The starting design was a 92-residue minibinder directed at a phosphohydrolase from Bacillales.

Target sequence: MKKWDGSAAVVIKEGRLLMVRAKGSSAWSIPSGGIEDNETAKAACCREVWEETGYRVKVESSLFVKKAVKENYDVTTYYFMCTYIGGTIRYHDPDGLIEEVDWKSKEQLHTIELLYPEDAEMLQELLSNEASLY

Starting design: SPYRRRGILALFEPGEPGRPLRVRIRSERQLAARERAVREIERIAEEALASGEAPTDGVASVYVRSEEGAVMYVVPASEYEALRAVVERVAQ

A model of the two together, with the target as the first chain:
Amino acid sequence: MKKWDGSAAVVIKEGRLLMVRAKGSSAWSIPSGGIEDNETAKAACCREVWEETGYRVKVESSLFVKKAVKENYDVTTYYFMCTYIGGTIRYHDPDGLIEEVDWKSKEQLHTIELLYPEDAEMLQELLSNEASLY
Amino acid sequence: SPYRRRGILALFEPGEPGRPLRVRIRSERQLAARERAVREIERIAEEALASGEAPTDGVASVYVRSEEGAVMYVVPASEYEALRAVVERVAQ
């Protein structure tokens, strides 16, 4: 079983959550991607936000680690709470993987399709300021 | 208080989002039972993940906060009932 380690960024600004949708998909997720060689999970988190959205963020805290198995991989994903600190939306990334970037309200989060449905409750709680669990 | 948040459990039923089975600590007795339950939940989840089987019939997820940090285990839906039994013994 191969291992895959990644980071995911929860970025909330004015009650809205930063999300992305990949080309060819109807599903949304928070910015995320693989941790590269000689890169910390926090550094990967900020880099993935920048690559996928053009926004710059600062990691504020660790939220939790998600563990799953997918397609012959042991997947470990580090989730971070982040603060937006600058930048403007950029529609290109290295491989053109992201088609859309948006700031989703709590209400929109209930209606969109999530790439990782298991994240729904956590994201909803963080947006509603009921995230004392996290 | 971090110690009041230690061992928080939330179990999410496969295919039924928004209705998690949740345990919040109200007493020192519940705290001890909770810690035992956390260890059993982690054993069940880690054994399921170590099997290497990717979920094909949906997933269950269980969120656990402990001294070592917070982990969400995403496991095959078939593990839900075993996880639920452990959580319910604490929640009573």

The structures and outcomes here come from prediction rather than experiment, so real binding may differ.

The binder's fourth strand lay along a target strand, with Ala70, Met72 and Val74 making backbone hydrogen bonds to target Val65 and Lys67. Binder Tyr63, Ala70 and Met72 gathered around target Phe64, while binder Leu49 covered target Lys67 to Val69. Binder Arg22 formed salt bridges with Glu121 and Glu125 on a target helix.

## Step 1: Ala54 and Val74

Binder Ala54, in a loop grazing target Val69 and Glu71, became Asp. Val74, against target Lys66, Ala68 and Glu118, became Leu. Predicted binding was essentially unchanged, and the parent sequence stayed. Asp54 hydrogen-bonded to the backbone of target Glu71, while Leu74 kept the strand pairing but left target Lys66.

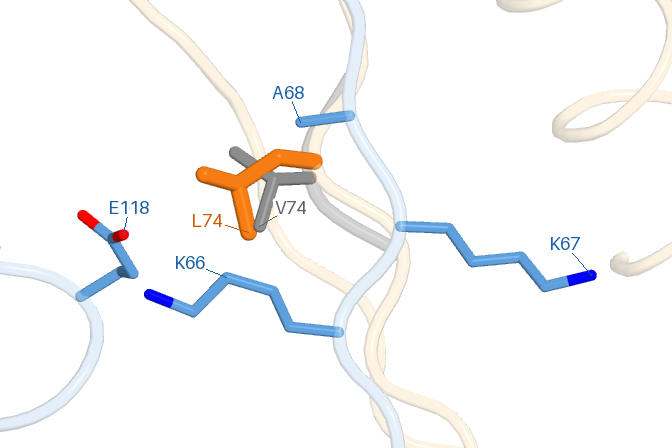
Val74 to Leu near target Lys66, Ala68 and Glu118, with the old side chain gray, the new one orange and the target blue. These views use one predicted model apiece and draw its polar contacts as dashes; the description keeps to bonds found in a majority of the models.

## Step 2: Arg22, Leu49, Ala54 and Val74

The edits were Arg22 to Phe, Leu49 to Met, Ala54 to Asp and Val74 to Ser, altering the binder's salt bridges to the target helix and its contacts along target Lys66 to Val69. The result was a large predicted loss, with no reliable placement of the binder. Asp54 had been tolerated in step 1, so suspicion fell on the other three.

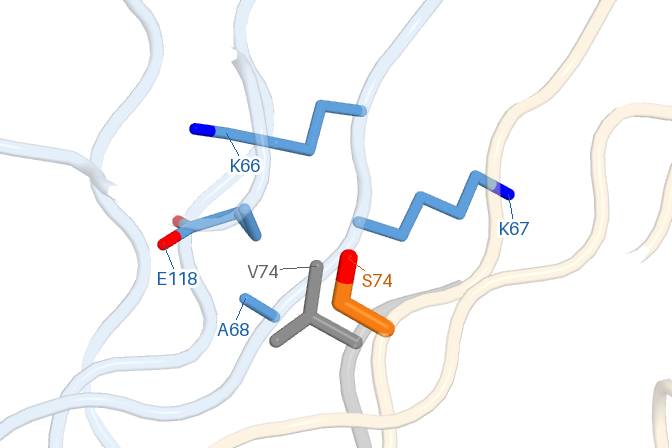
Val74 to Ser beside target Lys66, Lys67, Ala68 and Glu118.

## Step 3: Arg6 and Ala10

In the binder's first strand, Arg6 went to His and Ala10 to Leu; neither had touched the target consistently. The variant was expected to be a stronger binder and became the parent sequence. The new residues also lacked steady contacts, leaving the gain unexplained, though Leu may suit a strand better than Ala.

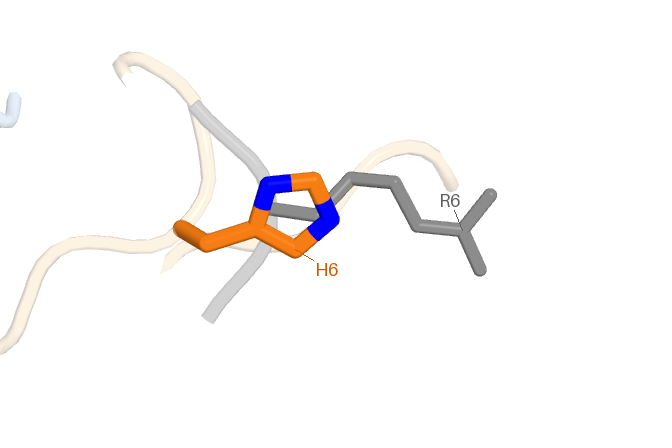
Arg6 to His, with no target residue near enough to draw.

## Step 4: Gly7, Gly18, Pro20 and Arg34

This step combined Gly7 to Leu, Gly18 to Arg, Pro20 to Val and Arg34 to Phe. Only Gly7 and Pro20 had brushed the target, at Leu133 and Glu121 respectively. The modelled interaction got stronger, and all four edits were carried forward.

Val20 sat more firmly against target Glu121, Arg18 just reached target Pro117 and Ala120, and Leu7 skimmed target Glu125. Phe34 made no lasting contact. Replacing Gly and Pro may have steadied the binder's strands, but no single edit could be credited.

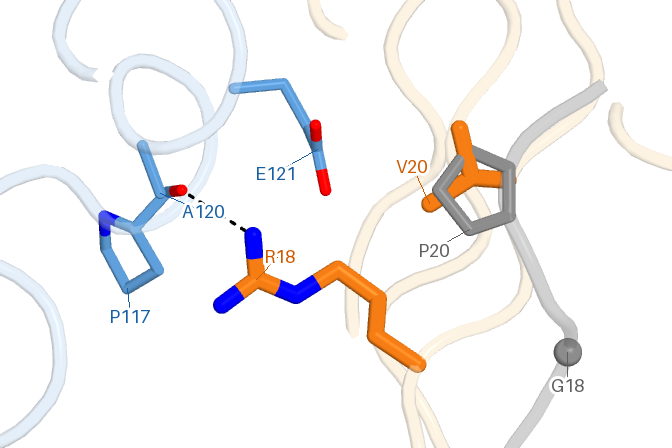
Gly18 to Arg and Pro20 to Val near target Pro117, Ala120 and Glu121, with the old binder laid onto the new pose.

## Step 5: Val20 and Ala70

Binder Val20, against target Glu121, was changed to Ala, and Ala70, against target Phe64, to Gly. There was no clear predicted gain or loss, so neither was kept. Both side-chain contacts faded, but Gly70 still hydrogen-bonded to target Val65, suggesting that the backbone mattered more here than the methyl group.

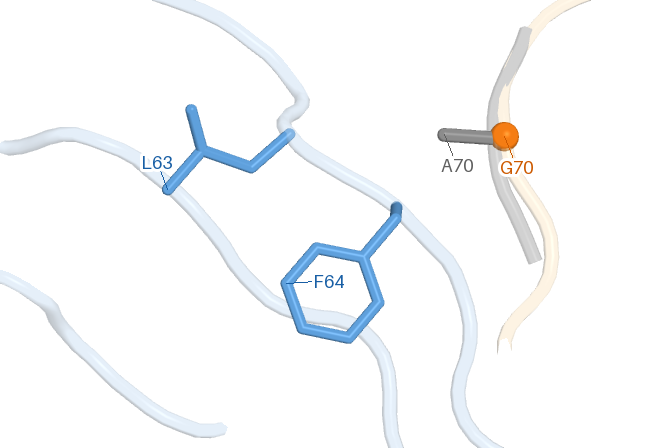
Ala70 to Gly beside target Leu63 and Phe64.

## Step 6: Arg18, Tyr63, Val71 and Met72

Arg18 to His accompanied Tyr63 to Lys, Val71 to Phe and Met72 to Arg. Tyr63 had touched target Phe64 and Met122, Val71 target Lys67, and Met72 target Phe64, Lys66 and Glu118. This was a far poorer predicted binder, without a dependable pose. Placing positive charges by the hydrophobic Phe64 ring and near target Lys66 was a plausible cause.

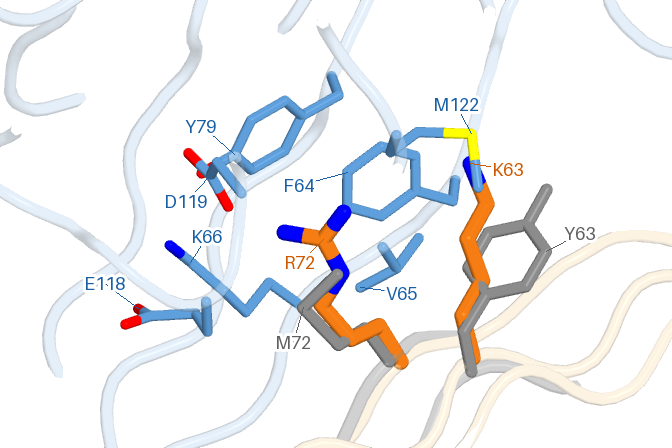
Met72 to Arg and Tyr63 to Lys, laid onto the earlier pose, near target Phe64, Lys66, Glu118 and Met122.

## Step 7: Leu11 and Val59

Binder Leu11, which touched target Glu121, became Ala, and Val59, a third-strand residue without steady contact, became Phe. A predicted gain followed, making this the parent sequence.

Ala11 withdrew from the interface, while Phe59 reached target Pro117 and Glu118. Binder Phe12 also met Pro117, and binder Arg18 formed a salt bridge with Glu121. Aromatic rings pack well against proline, so better coverage of this helix end probably helped, although the shorter residue 11 may have contributed.

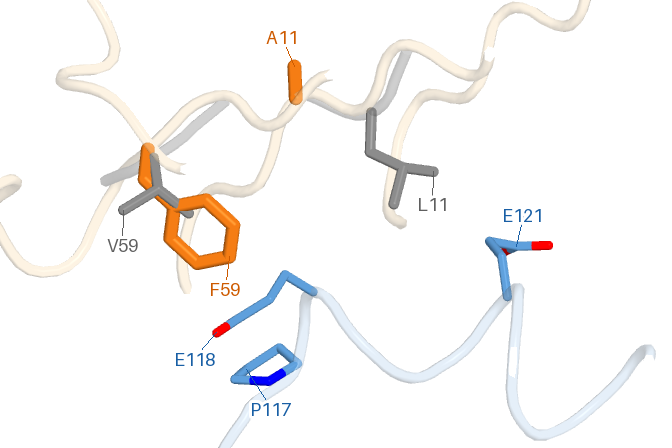
Val59 to Phe and Leu11 to Ala near target Pro117, Glu118 and Glu121.

## Step 8: Arg18, Glu46, Ala54 and Tyr73

The edits were Arg18 to Asn, Glu46 to Asp, Ala54 to Leu and Tyr73 to Arg. Arg18 and Glu46 had formed salt bridges with target Glu121 and Lys67, respectively; Ala54 had touched target Val69, and Tyr73 target Lys67. The modelled interaction got much weaker, and the pose became uncertain. Shortening an acid while adding a positive charge by Lys67 may have spoiled that site.

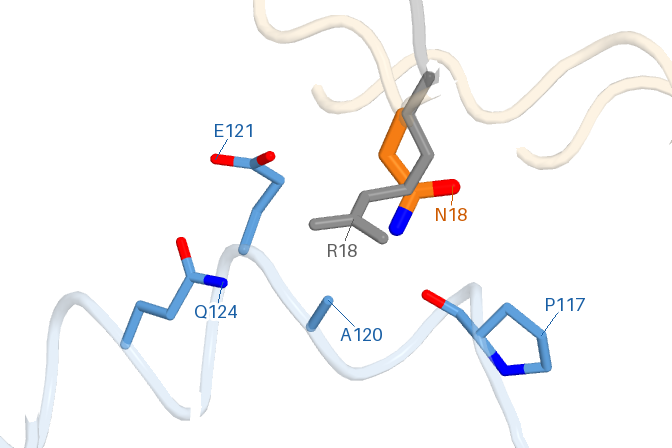
Arg18 to Asn, laid onto the earlier pose, near target Pro117, Ala120 and Glu121.

## Step 9: Tyr3, Phe12, Phe59 and Tyr63

Four binder aromatics were edited: Tyr3 to Arg, Phe12 to Arg, Phe59 to Val and Tyr63 to Trp. They had touched target Ser132, Pro117, Pro117 with Glu118, and Phe64 with Met122, respectively. The variant was expected to be a weaker binder. Arg3 and Val59 lost contact, Arg12 stayed by Pro117, and Trp63 traded Met122 for target Tyr134. The loss fitted, without proving, a role for rings around Pro117.

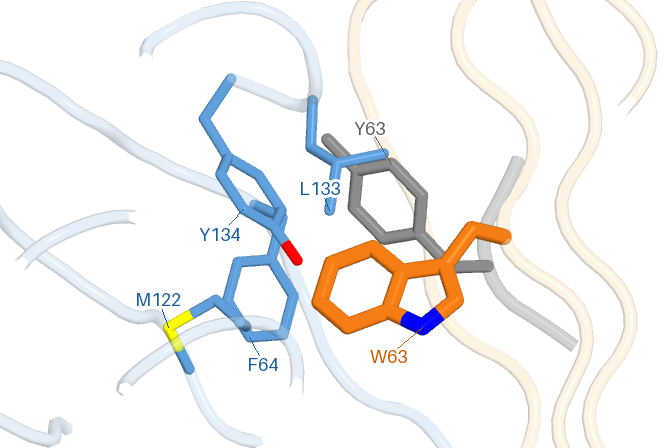
Tyr63 to Trp among target Phe64, Met122, Leu133 and Tyr134.

## Step 10: Tyr3 and Met72

Binder Tyr3, next to target Ser132, went to Ser, and Met72, at the centre of the strand pairing, went to Glu. The predicted loss was large. The binder shifted, and neither new residue held a target contact. A carboxylate was probably ill suited to the space between target Phe64 and Glu118.

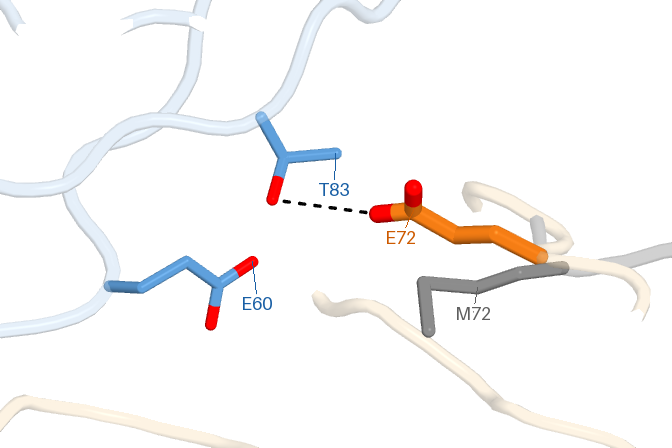
Met72 to Glu near target Glu60 and Thr83, with the old binder laid onto the new pose.

## Step 11: Leu10 and Arg22

Leu10 to Val altered a faint contact with target Glu121, and Arg22 to Met replaced the salt-bridge partner of target Glu121 and Glu125. Predicted binding stayed about level, and the parent sequence stood. Val10 rested against Glu121 and Met22 against target Leu133, so new packing may have offset the lost charge pairs.

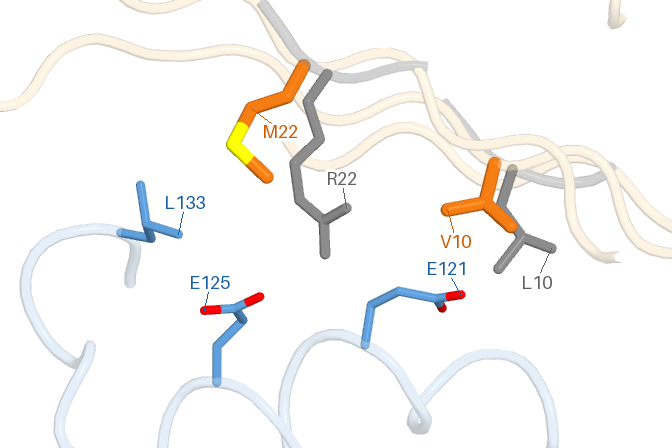
Arg22 to Met and Leu10 to Val near target Glu121, Glu125 and Leu133.

## Step 12: Ile8 and Ala54

Binder Ile8, by then without steady target contact, became Thr, and Ala54, against target Val69, became Val. The modelled interaction hardly changed, and neither edit was adopted. Thr8 stayed clear of the target and Val54 met target Lys70 instead, again suggesting a tolerant loop position.

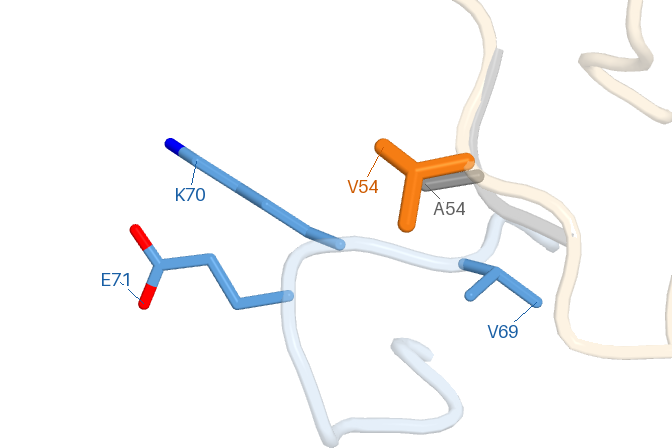
Ala54 to Val beside target Val69, Lys70 and Glu71.

## Step 13: Leu49 and Tyr73

Leu49 to Glu changed the binder helix residue covering target Lys67 to Val69, and Tyr73 to Leu changed another neighbour of Lys67. The variant was a poorer predicted binder. Leu73 still touched Lys67, but Glu49 kept only Val69 and approached target Asp74, and binder Glu46 lost its salt bridge. Thinner hydrophobic cover and repulsion between acids were likely contributors.

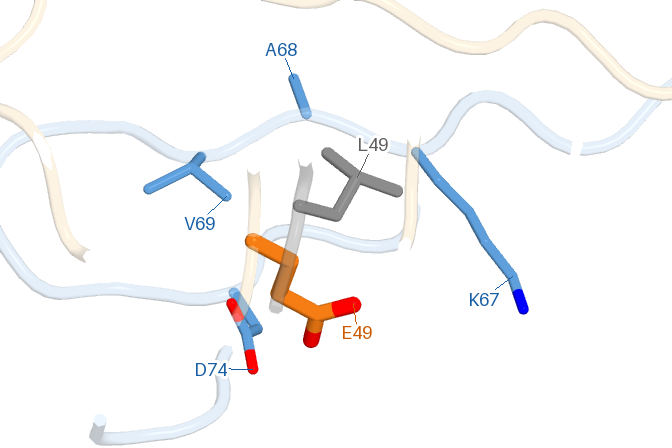
Leu49 to Glu near target Lys67, Ala68, Val69 and Asp74.

## Step 14: Arg18 and Val74

Binder Arg18, paired with target Glu121, became Trp, and Val74, against target Lys66 and Glu118, became Ala. The modelled interaction weakened. Trp18 lay against target Pro117, which binder Phe12 no longer touched, and Ala74 kept the strand pairing but lost Lys66. Leu74 had lost that contact without penalty, so reduced bulk or the missing salt bridge seemed likelier causes.

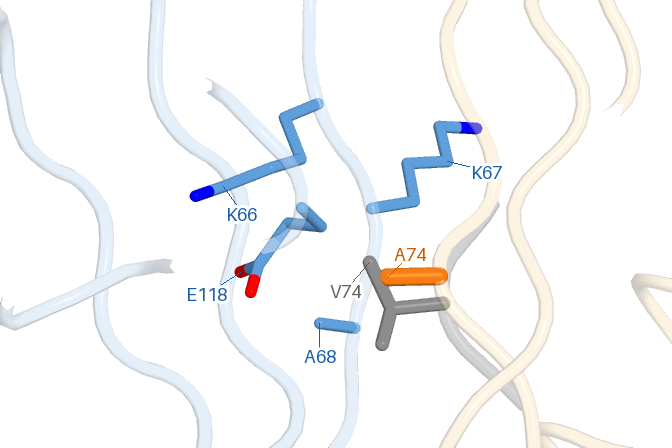
Val74 to Ala beside target Lys66, Lys67, Ala68 and Glu118.

## Step 15: Val20 and Ala70

Val20 to Thr, at target Glu121, was paired with Ala70 to Val, at target Phe64. This brought a predicted loss. Thr20 made only slight contact; Val70 kept its partners, but the binder shifted and its Phe12, Arg18 and Met72 lost contacts with the target helix. Since Gly70 had been tolerated, a branched side chain may have been too bulky.

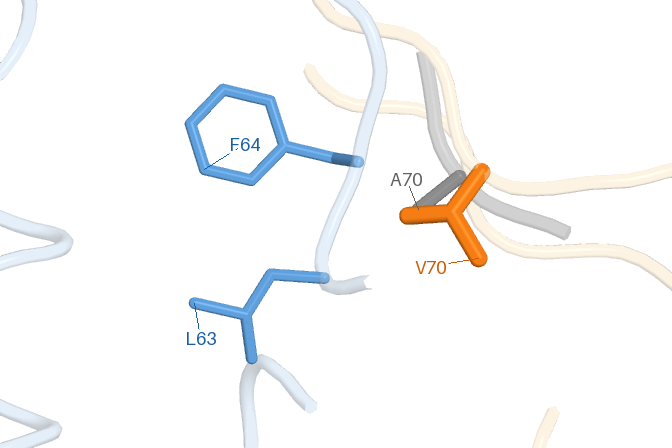
Ala70 to Val beside target Leu63 and Phe64.

## Step 16: Leu49 and Met72

Binder Leu49, over target Lys67 to Val69, went to Ala, and Met72, against target Phe64, Lys66 and Glu118, went to Gln. A weaker binder was expected. Ala49 only grazed target Met1 and Val69, whereas Gln72 preserved the pairing and hydrogen-bonded to the Glu118 backbone. That bond apparently could not repay the lost hydrophobic surface.

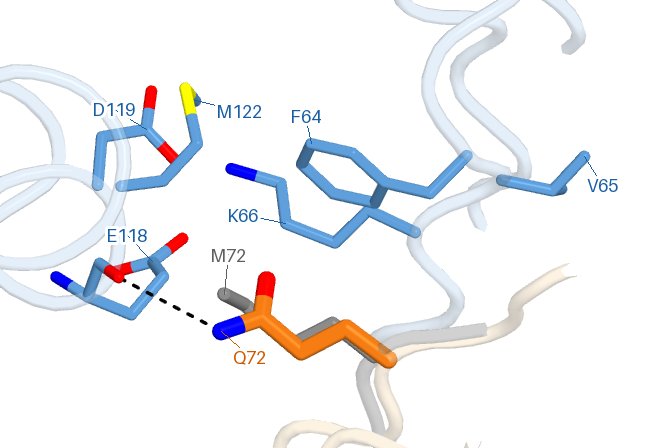
Met72 to Gln among target Phe64, Lys66, Glu118 and Met122.

## Step 17: Gly52 and Ala70

Gly52, in a binder loop skimming target Met1 and Val69, became Ala, and Ala70, against target Phe64, became Glu. The modelled interaction got far weaker. Both positions kept their contacts, yet binder Arg18 and Glu46 lost their salt bridges. A long, charged residue probably fitted poorly beside Phe64, though the loop may also have needed glycine's flexibility.

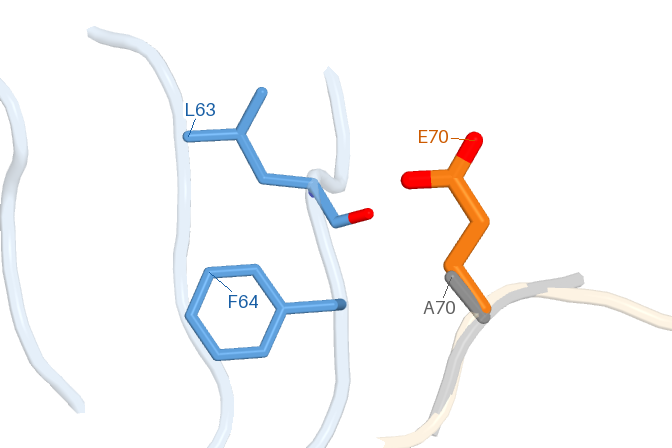
Ala70 to Glu beside target Leu63 and Phe64.

## Step 18: Phe59 and Met72

Phe59 to Tyr altered the ring against target Pro117 and Glu118, and Met72 to Glu again changed the neighbour of target Phe64 and Lys66. The outcome was a predicted loss. Tyr59 and binder Phe12 both left Pro117. Glu72 retained the strand pairing this time but sat near target Asp119, where like charges probably repelled.

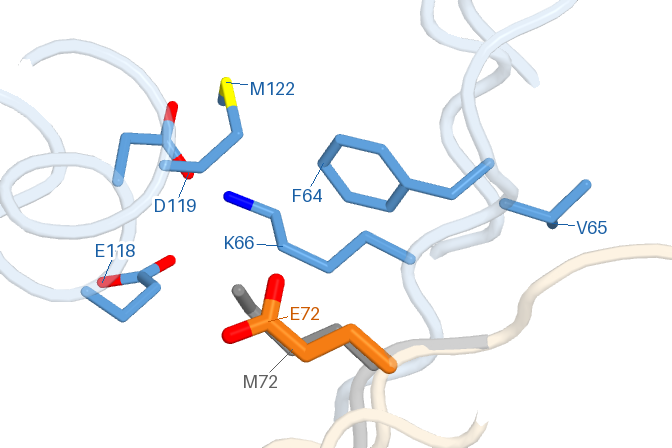
Met72 to Glu among target Phe64, Lys66, Glu118 and Asp119.

## Step 19: Tyr3 and Tyr63

Binder Tyr3, by target Ser132, became Leu, and Tyr63, against target Phe64 and Met122, became Asp. The variant was expected to be a much weaker binder and could not be placed with confidence. As in step 6, a charge facing this hydrophobic patch was a likely cause, though Tyr3 was also lost.

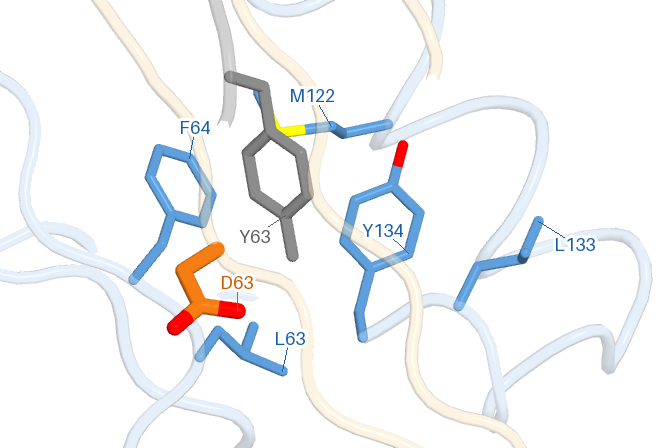
Tyr63 to Asp, laid onto the earlier pose, near target Phe64, Met122 and Leu133.

## The final design

The best design was that of step 7, which carried the edits of steps 3, 4 and 7. It was a far better predicted binder than the start, with a confidently modelled interface.

Final sequence: SPYRRHLILLAFEPGEPRRVLRVRIRSERQLAAFERAVREIERIAEEALASGEAPTDGFASVYVRSEEGAVMYVVPASEYEALRAVVERVAQ

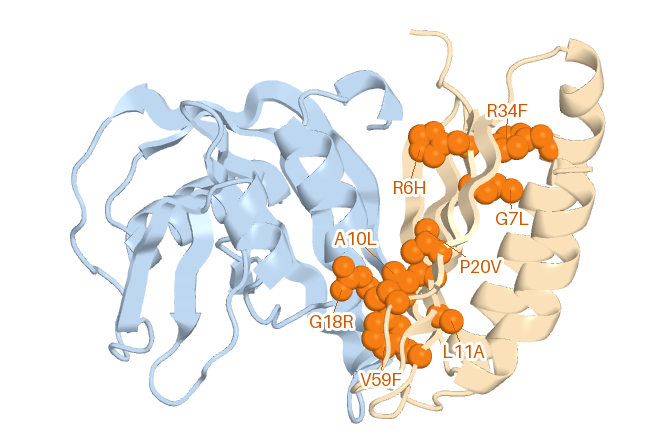
The final complex, with the target pale blue, the binder pale orange and side chains differing from the start as orange spheres.

Although edits always came in groups, the predictions favored a consistent pattern: a binder strand, positions 70 to 74, paired with target Val65 and Lys67. Around target Phe64, they favored Tyr at binder position 63, Ala or Gly at 70 and hydrophobic Met at 72. Along target Lys66 to Val69, they favored Leu49, Val or Leu at 74, and Glu46 and Tyr73 by Lys67.

On the target helix, the predictions favored binder Phe12 and Phe59 against Pro117, and Arg18 facing Glu121, while Arg22 could give way to Met. They disfavored charges at binder positions 63, 70 and 72, extra bulk at 70, a small or acidic residue at 49, and a small one at 74.